User: The target is a DUF1364 family protein from Pseudomonadota: MIVAGTERTARGSNYRDRSLLDLAYQLNCTLQIDGVCEGGPGEPCHSNQSRHGKGGSIKAHDCFFASGCRSCHRELDQGKRFTREKKAEIWQRAHDLTMLQLWQQGYLQVRA

The starting nanobody, numbered sequentially, is: QVQLVESGGGMVQPGGSLRLSCAASGFTFSLFNMSWVRRAPGKGPEWVSYINQNGGKTDYADSVKGRFTISRDNAKNTLYLQMNSLKPEDTALYYCARARFRRGEREEDIWGQGTQVTVSS

Predicted complex (target, then binder):
């Protein structure tokens, strides 16, 4: 059931939630790219995949972020070390780990 | 349950060595930076050393640089502190701690119960 005022399923506009993204600054880096990773603090790294709502000048839905340190984030978005496919794999694993880290540090709870 | 359990402390003469271990459970160890912190008698906590998630970045308090080495084995969920050239001033309760960031600053959010290191002749 869609609840009025939630951004998760509203009318096709991309979900935006600054409070959620700001949690990345409280987390360790999940991108962990060898040679560049600083371990943290994180910053929110949006998905670059169109299936997550990414468009030309439109960021993916805010729920599709990973916590990455500045250096790893720069390498993922601007570096030439990895193919596009490998960058997507790195980001996807990092997103899964970000959600797990949010849970393990007690930032997530389920509401009825 | 999140747990950090330290071991390897004991009594040793000045100039001796000890290796501390910390077994982690209840969380994904490889996602977290880790620290060693110590508390000497009559003093507050003193940060000793730090290591990032994959072990590629380490840091040490000036008082222990060159004598102590932090390391980790993510396959065994274990953090280590090799302590060489021990001095009486190193006598303390040594804690393994899980590190996180809060308001842009590093902090230790989960602590073990500690292992005693006593350096005396």
């Amino acid at each position: 059931m869609i609840v009025a005022g939630t951004e998760r399923t509203a009318r096709g506009s991309n979900y935006r939630d600054r409070s959620l993204l700001d949690l990345a600054y409280q987390l360790n880096c999940t991108l962990q790219i060898d040679g560049v990773c600083e371990g943290g603090p994180g910053e929110p790294c949006h998905s670059n995949q169109s299936r997550h709502g990414k468009g030309g000048s439109i960021k993916a839905h805010d729920c599709f972020f990973a916590s990455g340190c500045r250096s790893c984030h720069r390498e993922l978005d601007q570096g030439k070390r990895f193919t596009r496919e490998k960058k997507a794999e790195i980001w996807q694993r990092a997103h899964d780990l970000t959600m797990l880290q949010l849970w393990q540090q007690g930032y997530l709870q389920v509401r009825a | 349950q999140v747990q950090l359990v330290e071991s390897g402390g004991g009594m040793v003469q000045p100039g001796g060595s000890l290796r501390l271990s910390c077994a982690a459970s209840g969380f994904t160890f490889s996602l977290f930076n880790m620290s060693w912190v110590r508390r000497a008698p009559g003093k507050g906590p003193e940060w000793v050393s730090y290591i990032n998630q994959n072990g590629g970045k380490t840091d040490y308090a000036d008082s222990v640089k060159g004598r102590f080495t932090i390391s980790r084995d993510n396959a065994k969920n274990t953090l280590y502190l090799q302590m060489n050239s021990l001095k009486p001033e190193d006598t303390a309760l040594y804690y393994c701690a899980r590190a996180r960031f809060r308001r842009g600053e590093r902090e230790e959010d989960i602590w073990g119960q500690g292992t005693q290191v006593t350096v005396s002749s």

Advisor: Every structure and binding effect described here comes from computation, not experiment.

User: The first step is Phe27Val in the binder's CDR1. Does the variant still hold onto the target as well as before?

Advisor: No, it is predicted to hold on less well. Neither design docks reliably, so contacts cannot explain why.

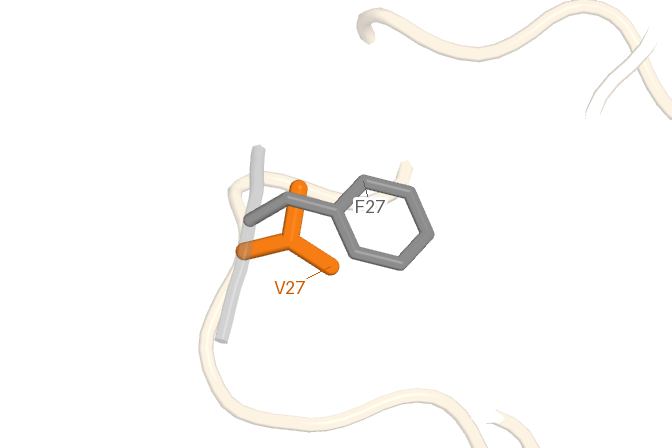
Phe27Val overlaid on the new pose, old side chain gray and new orange; target residues, blue elsewhere, are too distant to draw. In every panel, a dashed line is a polar contact in that particular model; the discussion ignores those that don't recur across predictions.

User: Say whether Leu31Tyr + Arg102His, in CDR1 and CDR3, raises binding.

Advisor: It doesn't; predicted binding is about flat. The pose stays uncertain, and the start remains the parent.

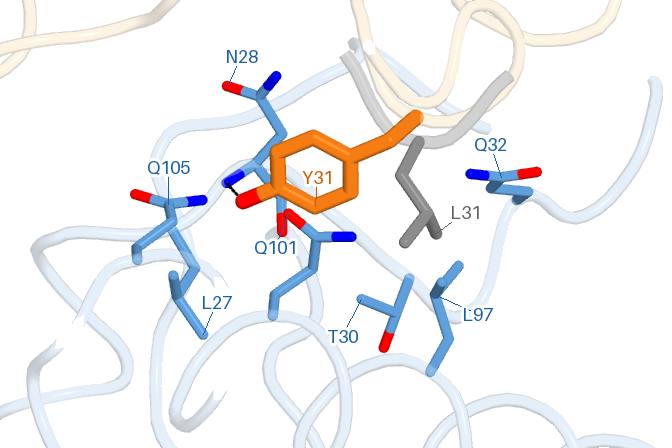
Leu31Tyr with target Thr30, Gln32 and Leu97.

User: How would you characterise the impact of Asn52Tyr, in CDR2, on the bound state?

Advisor: The modelled bound state is destabilised, with no dependable pose to suggest a cause.

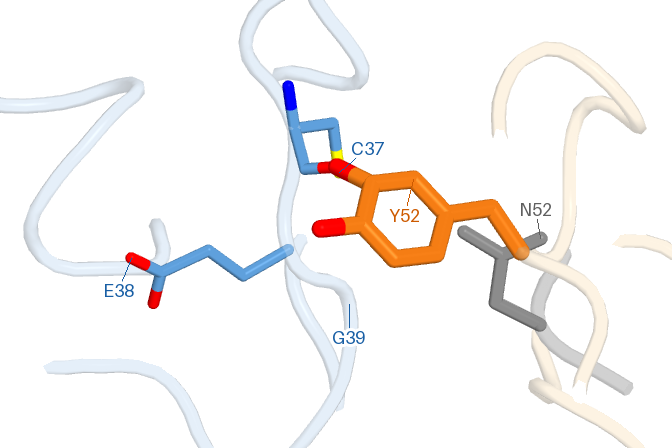
Asn52Tyr with target Cys37, Glu38 and Gly39.

User: Where does Arg98Gln, in CDR3, land relative to the parent?

Advisor: Below it in the predictions. A positive charge goes, but its partners, if any, are unknown.

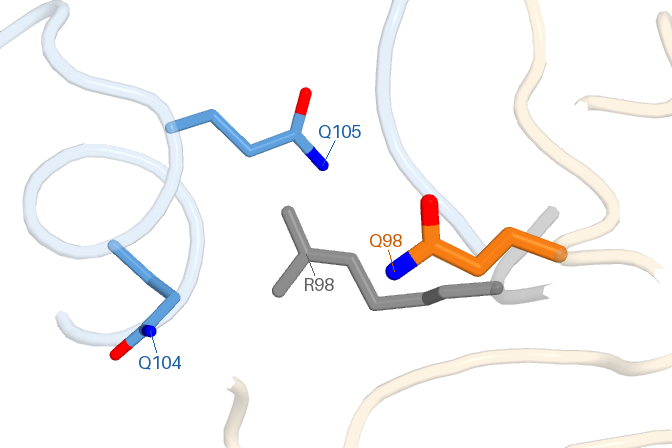
Arg98Gln with target Gln104 and Gln105.

User: Does Leu31Ile + Asn33His, both in CDR1, weaken the interaction?

Advisor: Yes, it weakens the predicted interaction. Docking remains unresolved, and neither substitution can be blamed individually.

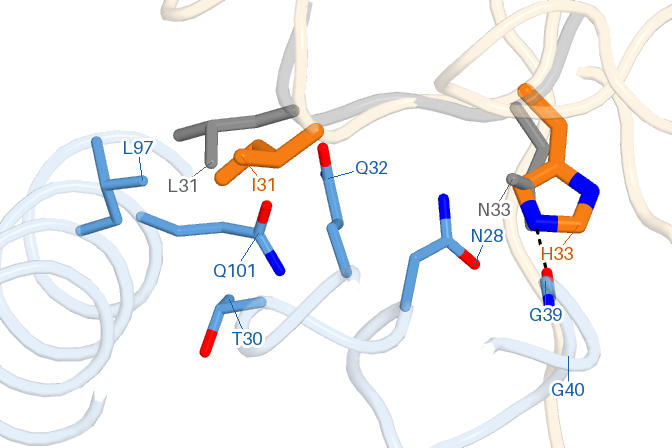
Leu31Ile + Asn33His with target Asn28, Thr30 and Gln32.

User: With Leu31Gly + Arg98Tyr, in CDR1 and CDR3, does the binder hold on as well?

Advisor: No, its computed hold is weaker, again without a trustworthy structure to interpret.

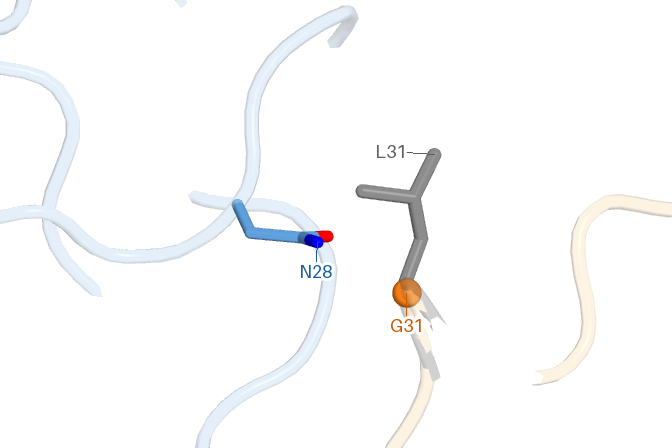
Leu31Gly overlaid on the new pose, with target Asn28.

User: Say whether Tyr50Thr + Arg100Glu, in CDR2 and CDR3, raises binding.

Advisor: It doesn't; it lowers predicted binding. The lost ring or the reversed charge could matter, but the binder's placement is unsettled.

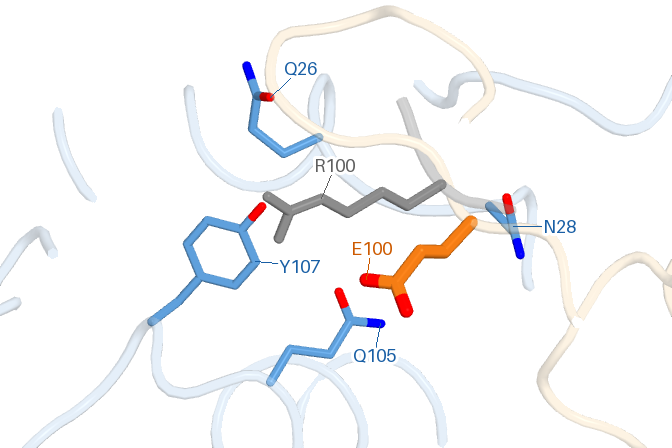
Arg100Glu with target Gln26, Asn28 and Gln105.

User: Gly56Lys adds a side chain in CDR2, where contacts are undefined. What happens to the bound state?

Advisor: It is predicted to be stabilised, and this variant becomes the parent. A credible pose appears, with Lys56 hydrogen-bonding to the backbone of target Cys37. Lysine's long reach probably helps anchor CDR2 to that loop.

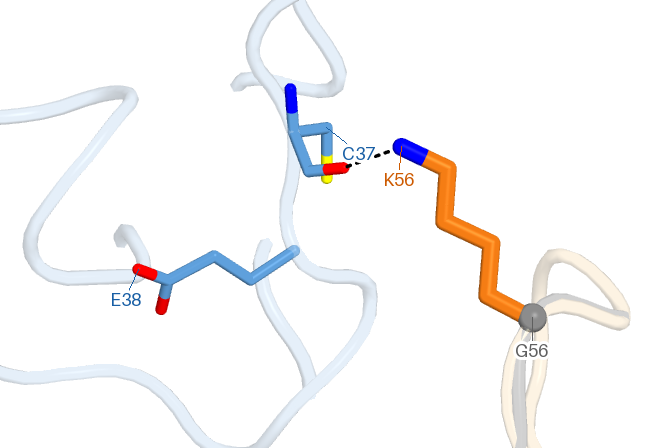
Gly56Lys overlaid on the new pose, with target Cys37 and Glu38.

User: Binder Asn52 hydrogen-bonds to the backbone of target Gly39. Where does Asn52Pro land relative to the parent?

Advisor: Below it, as modelled. Proline cannot donate a hydrogen bond and only grazes Gly39, which may explain why the pose shifts. Binder Thr28 and Phe32 pick up target Gln104, but Ser30, Leu31 and Lys56 lose contacts with target Gln32, Thr30 and Cys37, respectively.

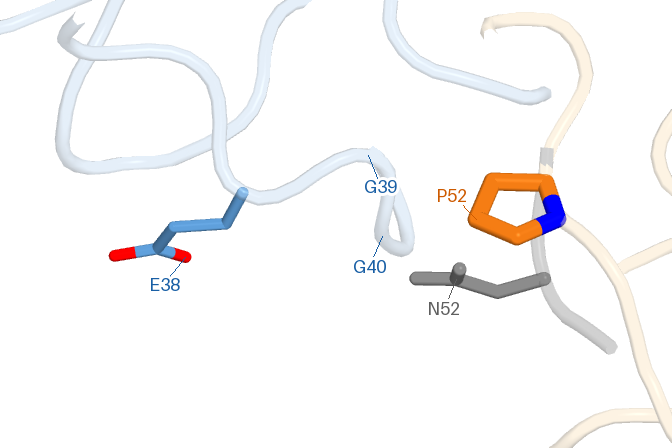
Asn52Pro with target Glu38, Gly39 and Gly40.

User: The next step is Gln53Arg + Arg103Lys. In CDR2, Gln53 lies against target Asn28 and Gly39, hydrogen-bonding to Asn28 and the Gly40 backbone. In CDR3, Arg103's backbone bonds to target Gln26. Does the pair weaken the interaction?

Advisor: Yes, the predicted interaction weakens greatly, and no reliable pose remains. Arginine may fit glutamine's niche poorly, though this step cannot separate the substitutions.

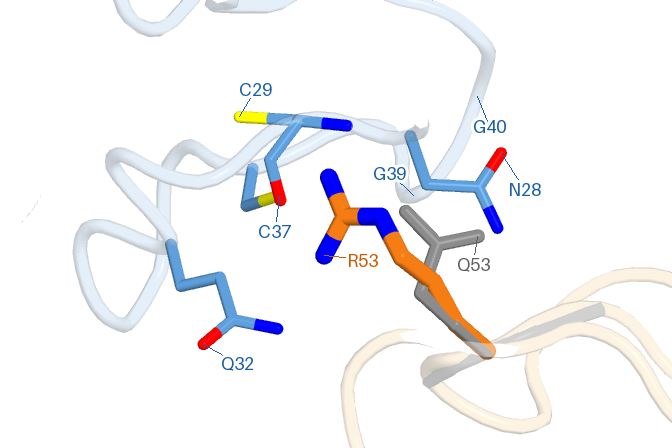
Gln53Arg laid onto the parent's pose, with target Asn28, Gly39 and Gly40.

User: In CDR1, Thr28 brushes target Gln101, while Phe32 rests against the helical target residues Gln101 and Gln105. Does Thr28Ile + Phe32Ser hold on as well?

Advisor: Yes, and far better in the prediction, so both carry forward. Ile28 only skims target Leu97, and Ser32 target Asn28. Binder Leu31 trades target Gln101 for Gln32, while binder Ser30 and Asn52 gain hydrogen bonds to target Gln32 and the Glu38 backbone, respectively. The benefit may come from these neighbours settling in, with neither substitution creditable alone.

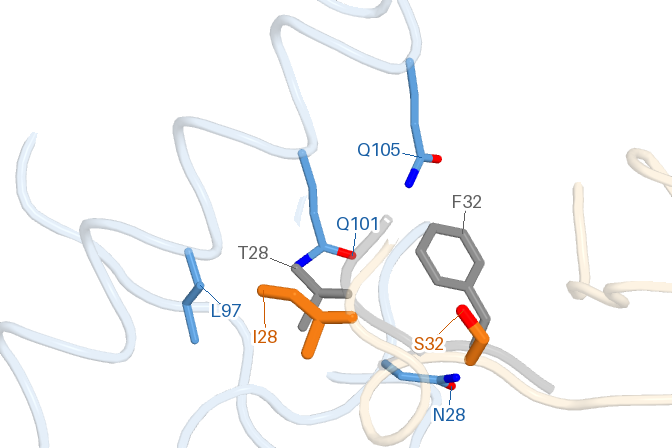
Thr28Ile + Phe32Ser with target Asn28, Leu97, Gln101 and Gln105.

User: Phe101 in CDR3 makes marginal contact with target Gln26. Say whether Phe101Leu raises binding.

Advisor: It does, as computed, giving a new parent. Leu101 packs against target Pro41, suggesting that the smaller, branched side chain fits this nonpolar ring more readily.

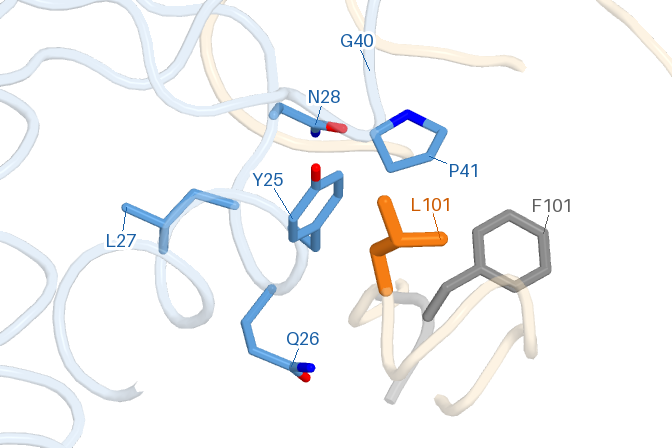
Phe101Leu with target Gln26 and Pro41.

User: Asn33 in CDR1 hydrogen-bonds to target Asn28. How does Asn33Trp affect the bound state?

Advisor: The modelled bound state is strongly destabilised. Tryptophan presses against target Asn28 and Gly40 and bonds to the Gly39 backbone. Binder Asn52 switches from target Glu38 to Gly39, while binder Ser30 and Gln53 lose hydrogen bonds to target Gln32 and Cys29. The bulky ring probably disturbs the surrounding network.

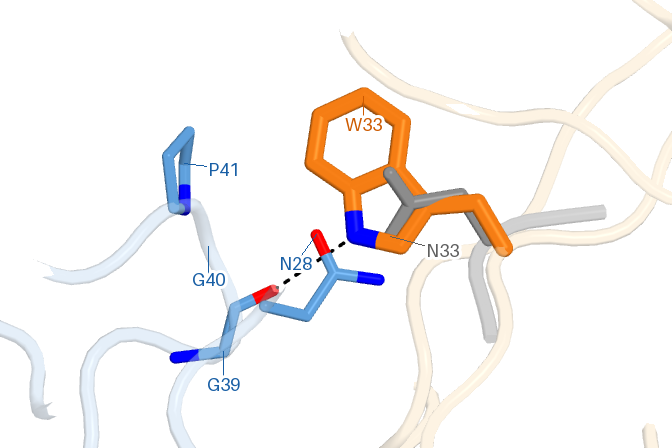
Asn33Trp with target Asn28, Gly39 and Gly40.

User: Binder Arg103 now scarcely reaches target Gln26. Where does Arg103Leu land?

Advisor: On par in the predictions, so the parent stays. Leucine makes no lasting target contact, suggesting that this side chain contributes little.

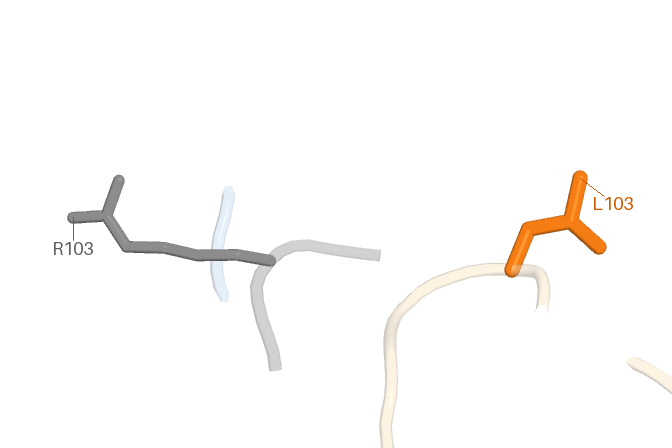
Arg103Leu overlaid on the new pose, with no target residue near enough to draw.

User: Binder Leu31 nestles against target Thr30, Gln32 and Leu97, and its backbone bonds to target Asn28. Does Leu31Phe weaken the interaction?

Advisor: Yes, a large weakening is predicted. Phenylalanine keeps those contacts, but binder Ser30 loses its side-chain bond to target Gln32. The ring may nudge its neighbour in this pose, although the contacts only partly explain such a drop.

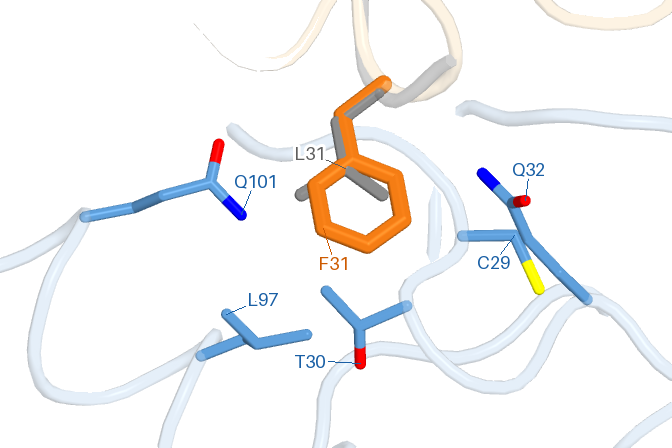
Leu31Phe with target Thr30, Gln32 and Leu97.

User: Does Leu31Val, with a smaller side chain at that same patch, hold on as well as the parent?

Advisor: No, it is expected to hold on far less well. Valine keeps the backbone bond but loses the packing. Binder Ile28 settles against target Leu97, yet binder Ser30, Asn52 and Gln53 lose hydrogen bonds. Valine seems too short to seat the loop.

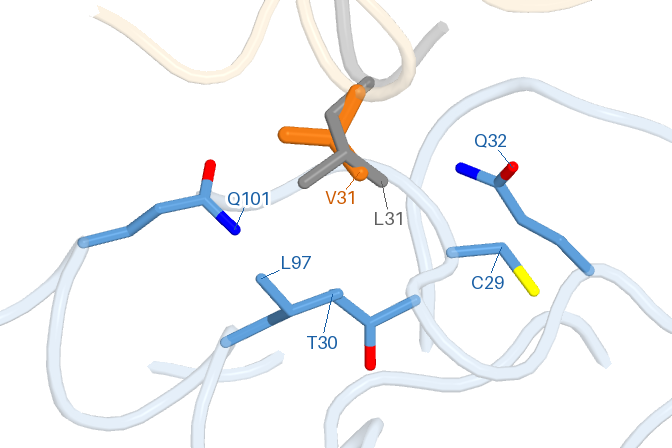
Leu31Val with target Thr30, Gln32 and Leu97.

User: Asn54 in CDR2 hydrogen-bonds to the target Cys37 backbone, and Arg100 in CDR3 bonds to and leans on target Gln105. Say whether Asn54Tyr + Arg100Asn raises binding.

Advisor: It doesn't; predicted binding falls sharply, and the pose becomes uncertain. Losing either polar attachment, or both, could be responsible.

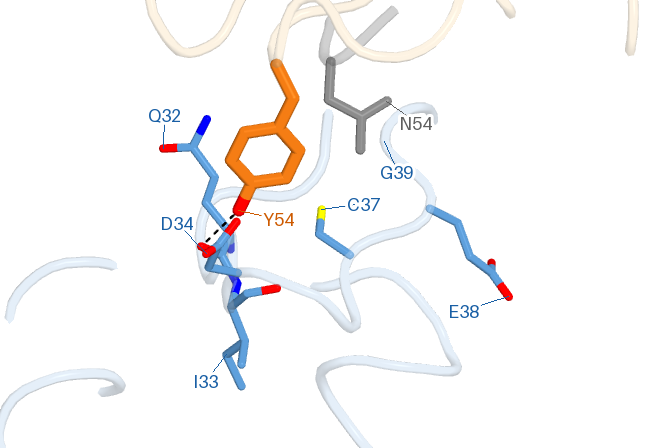
Asn54Tyr with target Gln32, Cys37 and Glu38.

User: In this parent, Asn52 bonds to the target Glu38 backbone. How would you characterise the impact of Asn52Ile?

Advisor: The computed bound state is greatly destabilised. Isoleucine sits against target Gly39 without that bond. Binder Ser30 also loses a bond to target Gln32, and binder Gln53 its packing against target Cys29. Tyrosine and proline fare poorly too, so a compact amide probably suits this exposed backbone.

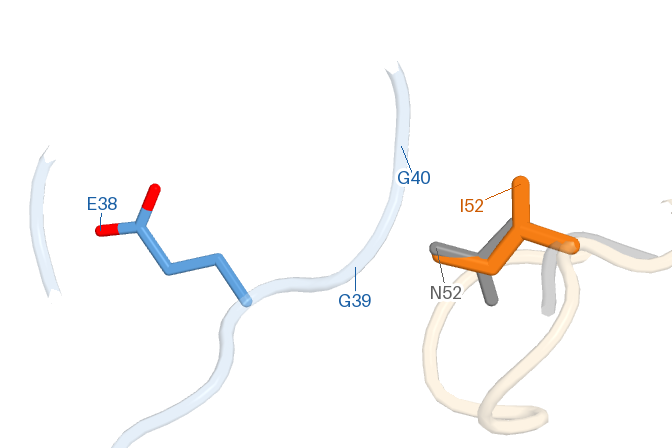
Asn52Ile with target Glu38, Gly39 and Gly40.

User: Binder Gln53 packs against target Asn28, Cys29 and Gly39 and bonds to the Cys29 and Gly40 backbones, while binder Arg103 grazes target Gln26. Where does Gln53His + Arg103Ser land?

Advisor: Far below the parent in predicted binding. Ser103 still grazes target Gln26, but His53 loses target Cys29. Binder Ser30 and Asn52 lose their hydrogen bonds, although Leu31 gains target Gln101. Since position 103 tolerates leucine, the more rigid histidine is the likelier cause, though it is not isolated.

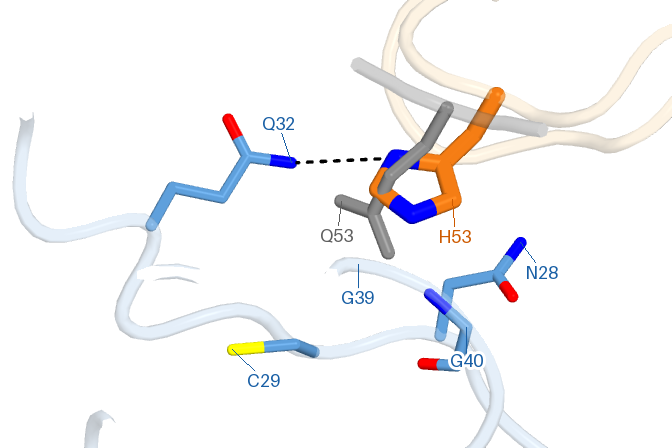
Gln53His with target Asn28, Cys29, Gly39 and Gly40.

User: Which design is best overall, and what does this target want?

Advisor: Thr28Ile + Phe32Ser + Gly56Lys + Phe101Leu ranks best, with a confidently modelled interface and far better predicted binding than the start: QVQLVESGGGMVQPGGSLRLSCAASGFIFSLSNMSWVRRAPGKGPEWVSYINQNGKKTDYADSVKGRFTISRDNAKNTLYLQMNSLKPEDTALYYCARARLRRGEREEDIWGQGTQVTVSS

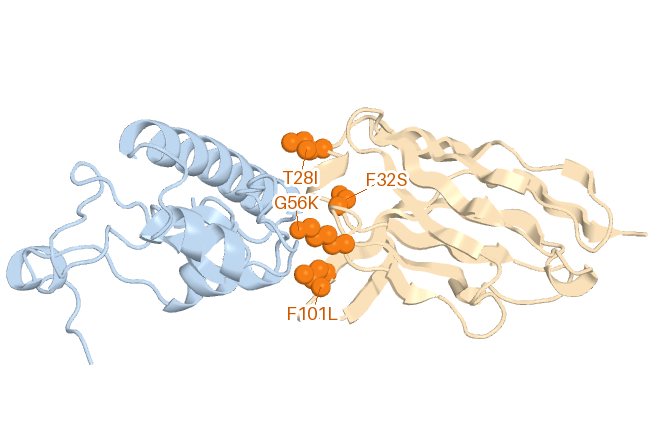
The final complex, target pale blue and binder pale orange, with substituted side chains as orange spheres.

The predictions favor hydrogen bonding from CDR2 to the target's loop backbone: Asn52 to Glu38, Gln53 to Cys29 and Gly40, and Asn54 and Lys56 to Cys37. Polar binder residues Ser30, Asn33 and Arg100 add bonds to target Gln32, Asn28 and Gln105, respectively.

For packing, they favor leucine at binder position 31, against target Thr30, Gln32 and Leu97, and at 101, against target Pro41. Binder Ile28 and Ser32 are favored as a pair, while position 103 appears permissive. They disfavor phenylalanine or valine at 31, tryptophan's bulk at 33, and replacing the amide at 52. Extra local contact is a poor trade when it costs the neighbouring hydrogen bonds.